The target was a peptidyl-prolyl cis-trans isomerase.

Target sequence: MSTVKNGSSVKVHYRGTLNDGTEFDSSYERGETLDFQVGTGQMIPGFDSGVVGMTAGETKTITIEPEMGYGNVNPQAITEVAKTQFPDDFDFAIGATVHGQGPQGPIMAKILAENPDTIQLDFNHPLAGETLTFEVEMVEIS

Starting binder sequence: SYYEKYEPIYIYVMLIKDLEALKKYAEVLRKIGDELDIFYLFSVNPDNPKVVFFATEKKGKEMEKRAKETGVEFEIEKLPNYYNYEPPYYYGQ

Predicted starting complex, target first:
């Protein structure tokens, strides 16, 4: 019976929830497994380390603190900017994630607040500062 | 490895000494950013004046170098940019 080690190729199902019970993702909803090689940095550190030692058919609950997930919230990534720095047709919906294409690549931010002439943007990962709970089902170990 | 085909984009936060300094140097900093083909945003918060820009590490270092040459006083922090990374992915998937 194989157990997951660094270097193992695995197929898993998972369900992710926040401390308030909000489900932020589910492989079951997409109808396909998450396939990756353990120990290669493809997954957040807490998920990657959390599957080590699992056997096929096993279900495990993995709780990941921000330091092993998407990090703590960095306050300097929250920035108040003038609306004039955006195209005239830009949508400033509060709570929305802004997706833009910069010269160097894609950019993402969350709109935290809108004032008459300014907006407050958050460039942290949406799950920064969150404890992430994954229920993981080990489907296949190769 | 997983990142070999793409150069990462970072979020750089250039903390300017005060709002007066940001206003004084804004035009030259914009010029540098435009010449480097960098997307940048200026903070209008007087209590936290900064320039946020998105660049490869190479261009971020060049922006920092040229900004120092202007004489503006600042500190700079490099932050990860997680665009398109859905949990539980870390980077570049």
């Amino acid at each position: 019976m194989s157990t997951v080690k660094n270097g193992s190729s695995v197929k898993v199902h998972y369900r992710g929830t926040l401390n308030d019970g909000t489900e932020f993702d589910s492989s079951y909803e997409r109808g396909e497994t998450l396939d990756f090689q353990v120990g290669t940095g493809q997954m957040i550190p807490g998920f990657d380390s959390g599957v080590v030692g699992m056997t096929a058919g096993e279900t495990k609950t993995i709780t990941i603190e921000p330091e092993m997930g998407y990090g703590n919230v960095n306050p300097q990534a929250i920035t108040e900017v003038a609306k004039t720095q955006f195209p005239d047709d830009f949508d400033f919906a509060i709570g929305a994630t802004v997706h833009g294409q910069g010269p160097q690549g894609p950019i993402m931010a969350k709109i935290l607040a809108e004032n008459p002439d300014t907006i407050q943007l958050d460039f942290n990962h949406p799950l920064a500062g969150e404890t992430l709970t994954f229920e993981v089902e080990m489907v296949e170990i190769s | 490895s997983y990142y070999e085909k793409y150069e990462p984009i970072y979020i750089y936060v250039m903390l300017i000494k005060d709002l007066e300094a940001l206003k004084k140097y804004a035009e030259v900093l914009r010029k540098i950013g435009d010449e480097l083909d960098i997307f940048y945003l200026f903070s209008v918060n007087p209590d936290n004046p900064k320039v946020v820009f998105f660049a490869t590490e190479k261009k971020g270092k060049e922006m920092e170098k040229r900004a120092k040459e202007t004489g503006v006083e600042f500190e700079i922090e490099k932050l990860p940019n997680y665009y398109n990374y859905e949990p539980p992915y870390y980077y570049g998937q």

Every structure and binding outcome described here came from prediction, and none was measured.

## Binder Leu79

Changing leucine 79 to glutamine gave a variant that underperformed the starting design in silico. From the binder's fourth strand, leucine had rested against target Asn74 and Ala77. Glutamine hydrogen-bonded to Asn74 but left Ala77, suggesting that the polar bond did not repay the lost nonpolar contact.

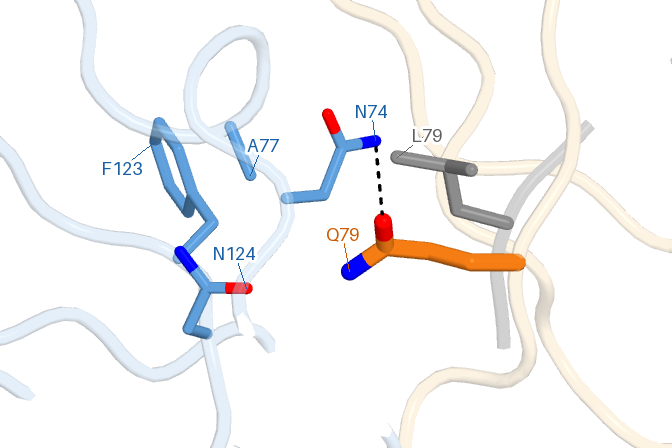
Leucine 79 to glutamine near target Asn74, Ala77 and Phe123, with the old side chain gray, the new one orange and target residues blue. Each close-up shows one of several predicted models, with close polar atoms joined by dashes; the description keeps to bonds found in a majority of the models.

## Binder Tyr83

The substitution of tyrosine 83 to valine was computed to be unfavorable. This loop tyrosine had lain across target Pro106 and Ile107, whereas the shorter valine reached only Pro106. Binder Asn81 also lost its hydrogen bond to the Pro106 backbone, so the cost may have extended along the loop.

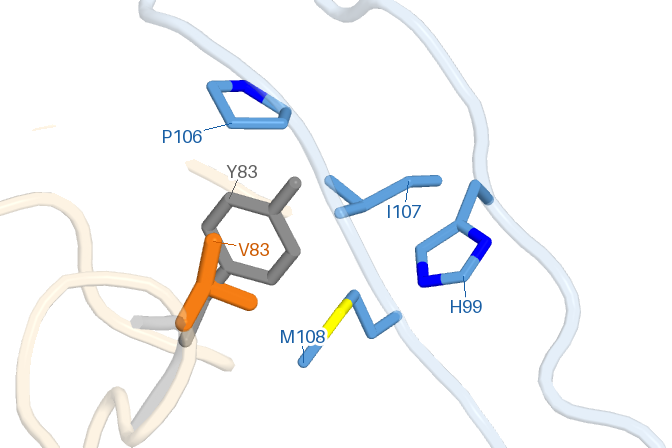
Tyrosine 83 to valine beside target Pro106, Ile107 and Met108.

## Binder Ser43

With serine 43 changed to aspartate, the variant was predicted to bind more tightly. Serine, in the second strand, had only grazed target Thr79 and Glu80. Aspartate sat against both and hydrogen-bonded to the Glu80 backbone, while the binder shifted and its Asn45 also met Glu80. A carboxylate can accept a bond from a backbone amide, which probably outweighed any repulsion from the glutamate. This variant became the parent.

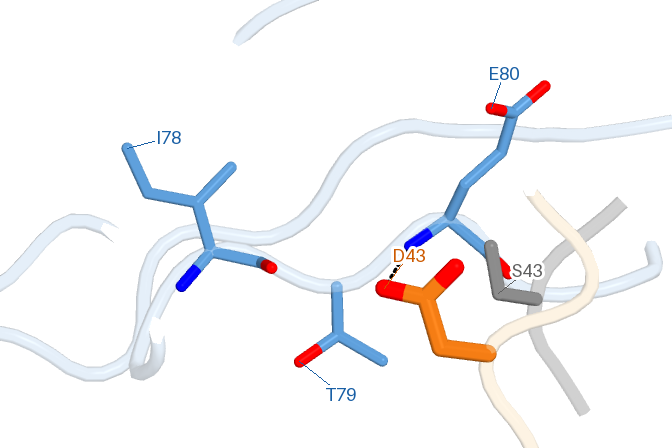
Serine 43 to aspartate alongside target Ile78, Thr79 and Glu80.

## Binder Val13

The calculation disfavored valine 13 to proline. Both residues touched target Gln76 from the first strand, but the binder moved, and its Tyr83 lost target His125 and Pro126. Proline lacks an amide hydrogen and restricts the backbone, so it may have distorted the strand.

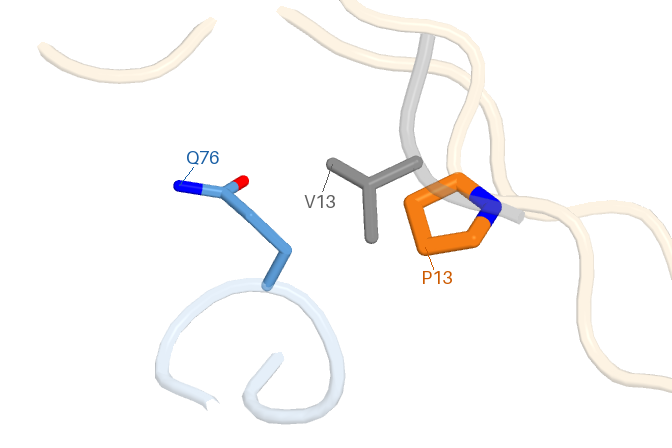
Valine 13 to proline next to target Gln76.

## Binder Leu41

Leucine 41 to isoleucine made no appreciable difference in silico. Either side chain reached from the second strand to target Val81 and Phe123, a hydrophobic patch that seemed to accept both shapes. The parent kept leucine.

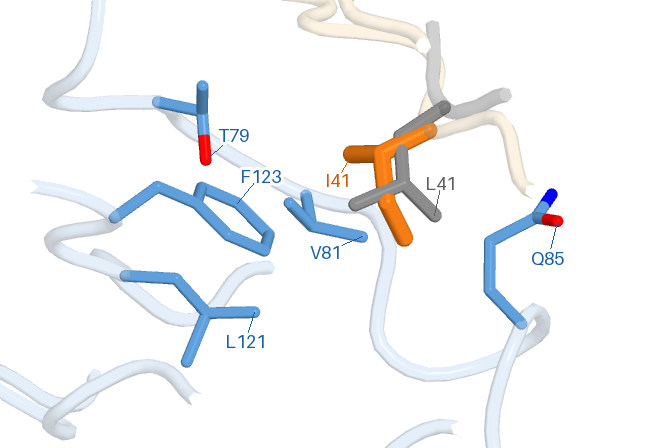
Leucine 41 to isoleucine near target Val81, Leu121 and Phe123.

## Binder Asp43 and Glu86

A variant combining aspartate 43 to valine with glutamate 86 to proline was strongly disfavored by the calculation. It could not be placed reliably on the target, so its contacts were unknown. Valine could not reproduce the aspartate's hydrogen bond to the target Glu80 backbone, and proline might have disrupted the backbone pairing between binder loop residue 86 and target Gln42. Either could have been responsible.

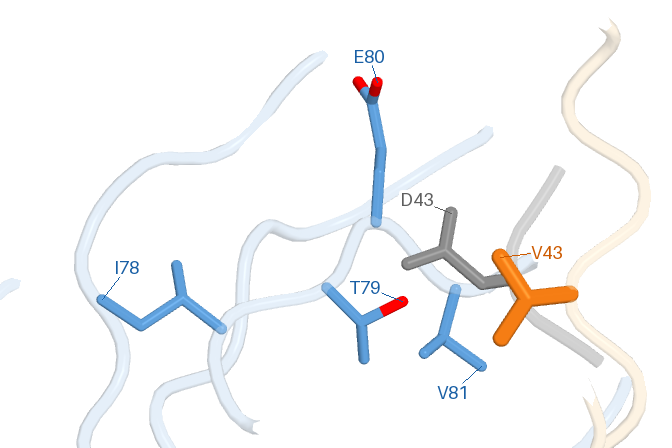
Aspartate 43 to valine with target Thr79, Glu80 and Val81.

## Binder Asp37 and Asn45

Together, aspartate 37 to alanine and asparagine 45 to glutamine were predicted to make binding much weaker. Both lay in loops. Asp37 had touched target Pro103 and bonded through its own backbone to Gln104, but alanine hardly reached either. Gln45 kept the asparagine's contact with target Glu80. The visible loss was at position 37, though the pairing left the cause unproven.

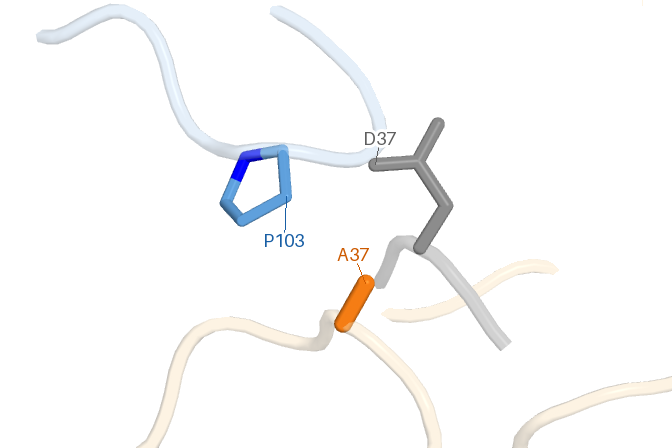
Aspartate 37 to alanine by target Pro103.

## Binder Leu79

Leucine 79 to phenylalanine performed about as well as the parent in silico. In this parent, leucine touched only target Asn74, and the larger ring extended to Ala77 as well. Elsewhere, binder Val52 gained target Phe123 while binder Tyr89 lost target Tyr70, so the changes may have balanced. The parent was retained.

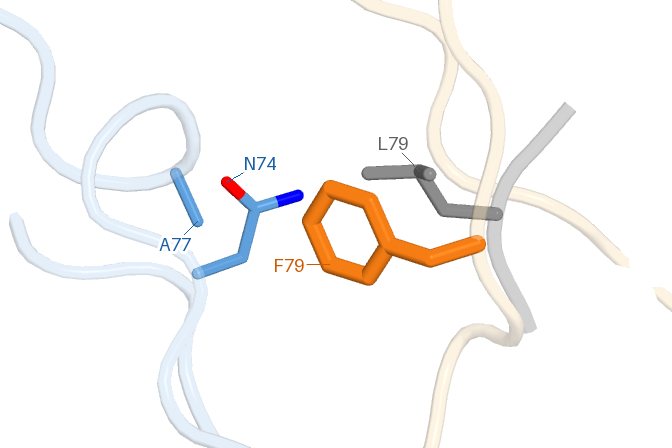
Leucine 79 to phenylalanine against target Asn74 and Ala77.

## Binder Glu77

When glutamate 77 was changed to tyrosine, the variant underperformed in silico. The glutamate, in the fourth strand, had only brushed target Asn74 and Gln76, and tyrosine found no lasting partner. The binder shifted, pulling its Tyr82 off target Tyr70 and Gly71. That rearrangement probably mattered more than the faint local contacts.

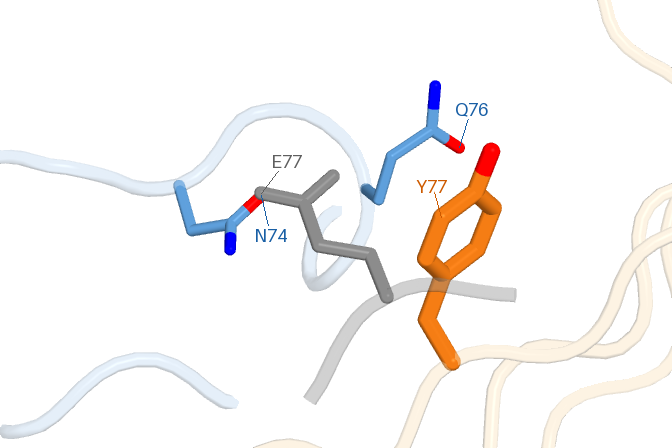
Glutamate 77 to tyrosine near target Asn74 and Gln76.

## Binder Val44 and Lys59

Valine 44 to asparagine, made with lysine 59 to serine, left predicted binding essentially unchanged. The loop at position 44 lost its backbone pairing with target Glu80. In the second helix, Ser59 hydrogen-bonded to target Gln104, which lysine had scarcely touched. One bond may have offset the other, and neither substitution was kept.

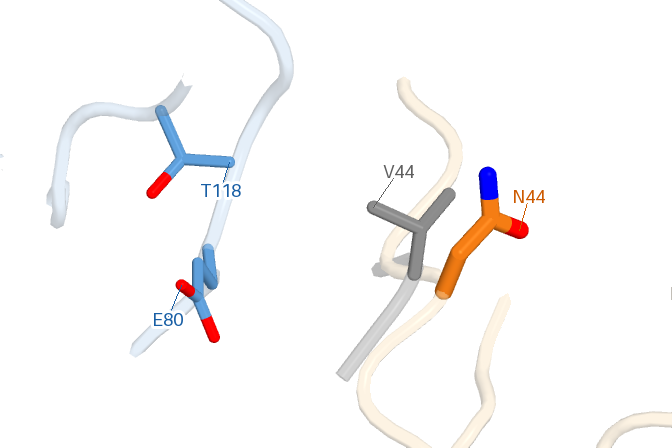
Valine 44 to asparagine near target Glu80 and Thr118.

## Binder Asp37 and Leu79

The pairing of aspartate 37 to serine and leucine 79 to glutamine was computed to be highly unfavorable. Ser37 lost the backbone bond to target Gln104 and made only slight contact with Pro103. Gln79 touched and hydrogen-bonded to target Asn74. Glutamine had already been unfavorable alone in the starting design, so both may have contributed, although this was another steep decline in a variant lacking Asp37.

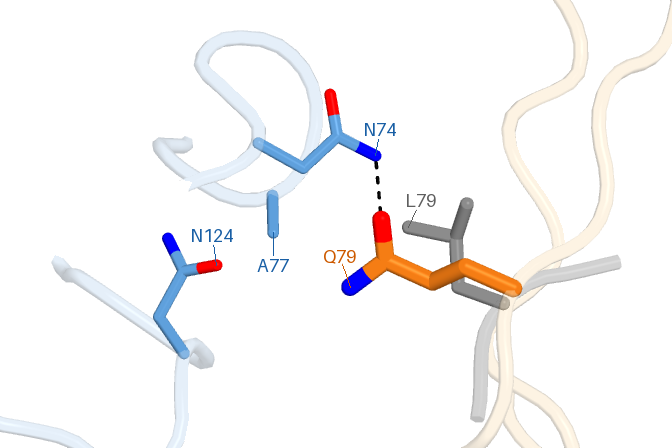
Leucine 79 to glutamine beside target Asn74, Ala77 and Asn124.

## Binder Lys50

Lysine 50 to serine underperformed by a wide margin in silico. From the third strand, lysine had lain along target Gln76 and donated a hydrogen bond to the Ile78 backbone. Serine kept neither contact, and binder Asn48 also lost its bond to Gln76. The site apparently needed a donor with a long reach.

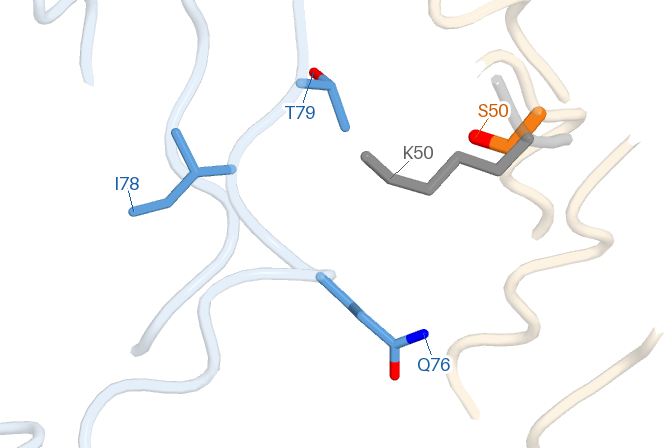
Lysine 50 to serine near target Gln76, Ile78 and Thr79.

## Binder Asp43 and Tyr85

A variant carrying aspartate 43 to serine and tyrosine 85 to arginine was predicted to bind far more weakly. Restoring serine gave up the bond to the target Glu80 backbone, and the binder moved. The loop tyrosine had covered target Met43, Ile44 and Pro45, a nonpolar surface where charged arginine made no stable contact. The reversion undid an earlier gain, and losing the ring plausibly added to the cost.

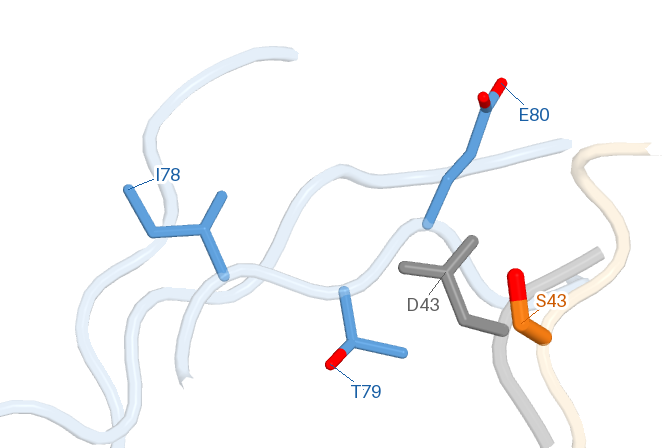
Aspartate 43 to serine alongside target Ile78, Thr79 and Glu80.

## Binder Ile11 and Pro88

The calculation neither favored nor disfavored isoleucine 11 to leucine combined with proline 88 to leucine. Position 11, in the first strand, remained peripheral. Pro88, in a loop, had occupied a pocket formed by target Tyr14, Leu34, Met43, Phe47 and Phe134. Leucine filled much the same space, exchanging Leu34 for Ile44 and bonding through its backbone to target Tyr70. The pocket seemed to tolerate another hydrophobic residue, and the parent stayed.

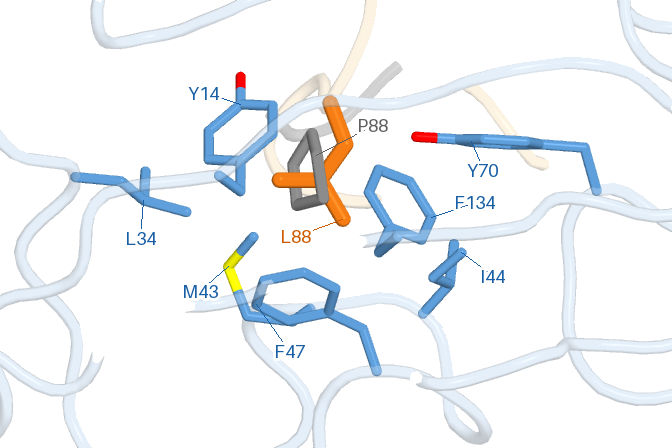
Proline 88 to leucine among target Tyr14, Met43, Ile44, Phe47 and Phe134.

## Binder Leu79 and Tyr83

Leucine 79 to phenylalanine together with tyrosine 83 to valine outperformed the parent in silico. Phe79 added target Ala77 to the Asn74 contact. Val83 kept target Met108 but gave up His125 and Pro126. Meanwhile, binder Asn81 regained its bond to the target Pro106 backbone, and binder Tyr6 reached target Gly41 and Gln42.

Alone, phenylalanine had been neutral on this parent and valine unfavorable in the starting design. The benefit therefore appeared to depend on context and could not be credited to either one. Both were carried into the new parent.

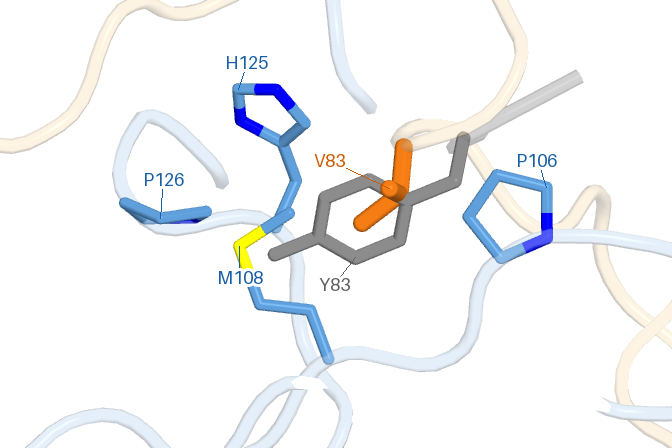
Tyrosine 83 to valine near target Pro106, Met108, His125 and Pro126.

## Binder Asn81

Asparagine 81 to aspartate was strongly disfavored by the calculation. The loop asparagine had hydrogen-bonded to the target Pro106 backbone, whereas aspartate held no consistent contact. A proline backbone offers only an acceptor, its carbonyl, so replacing a donor amide with a carboxylate likely explained the loss. The binder also shifted, breaking the bond from its Asp37 to target Gln104.

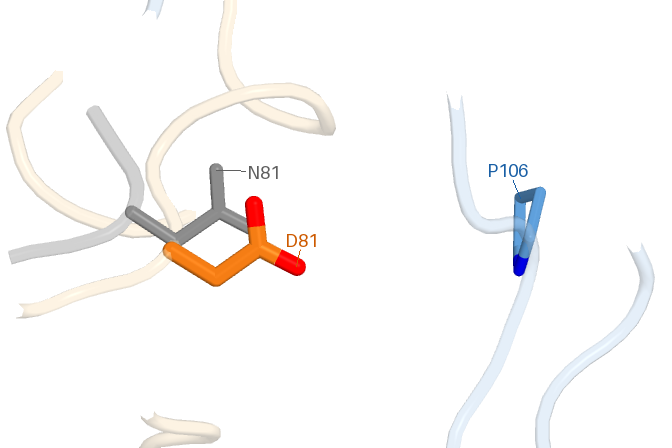
Asparagine 81 to aspartate by target Pro106.

## Binder Phe54

Changing phenylalanine 54 to tyrosine was computed to be very unfavorable. Both rings reached from the third strand to target Ile107 and Phe123, so the local contacts did not explain the result. The added hydroxyl may have fitted poorly in this nonpolar site, since the binder moved and its Tyr6 lost target Gly41 and Gln42. The substitution was dropped.

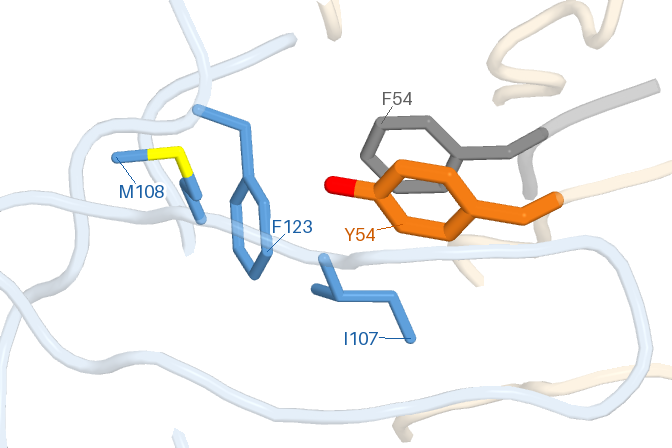
Phenylalanine 54 to tyrosine near target Ile107, Met108 and Phe123.

## What the predictions favored

The best design carried serine 43 to aspartate, leucine 79 to phenylalanine and tyrosine 83 to valine. It far outperformed the starting design in silico, and its interface was predicted with confidence.

Final binder sequence: SYYEKYEPIYIYVMLIKDLEALKKYAEVLRKIGDELDIFYLFDVNPDNPKVVFFATEKKGKEMEKRAKETGVEFEIEKFPNYVNYEPPYYYGQ

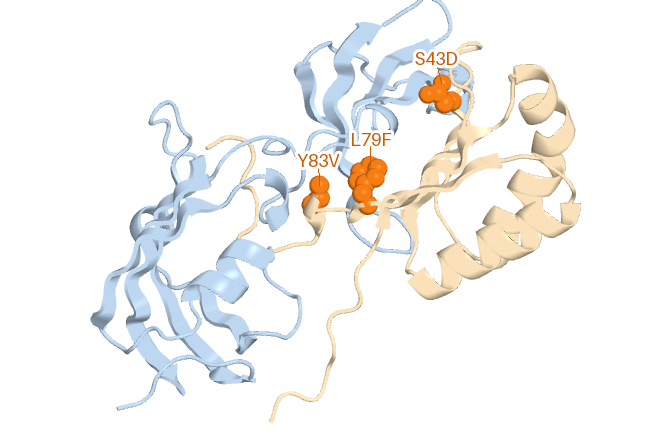
The final complex, with the target pale blue, the binder pale orange and side chains that differ from the start as orange spheres.

The predictions favored polar side chains matched to the target's backbone: an acceptor at binder position 43 for Glu80, a long donor at 50 for Ile78 and an amide at 81 for Pro106. They also supported keeping binder Asp37 beside target Pro103 and Gln104, although it was never changed alone.

Nonpolar surfaces called for nonpolar partners. The calculation favored phenylalanine at binder position 54 against target Ile107 and Phe123, and accepted leucine or isoleucine at 41 against Val81 and Phe123. Leucine or phenylalanine suited binder position 79, with valine at 83 helping only in a design that had Asp43 and Phe79. The target pocket around Tyr14, Phe47 and Phe134 held a hydrophobic residue from the binder's tail. In the final model this was Pro87 rather than Pro88, with neighboring Glu86 paired to the backbone of target Gln42 and Ile44.

The predictions argued against shortening binder Lys50, making position 81 acidic, adding a hydroxyl at 54, or placing proline at 13, tyrosine at 77 or glutamine at 79. Proline at 86 and arginine at 85 were also suspect, though each appeared only alongside the loss of Asp43.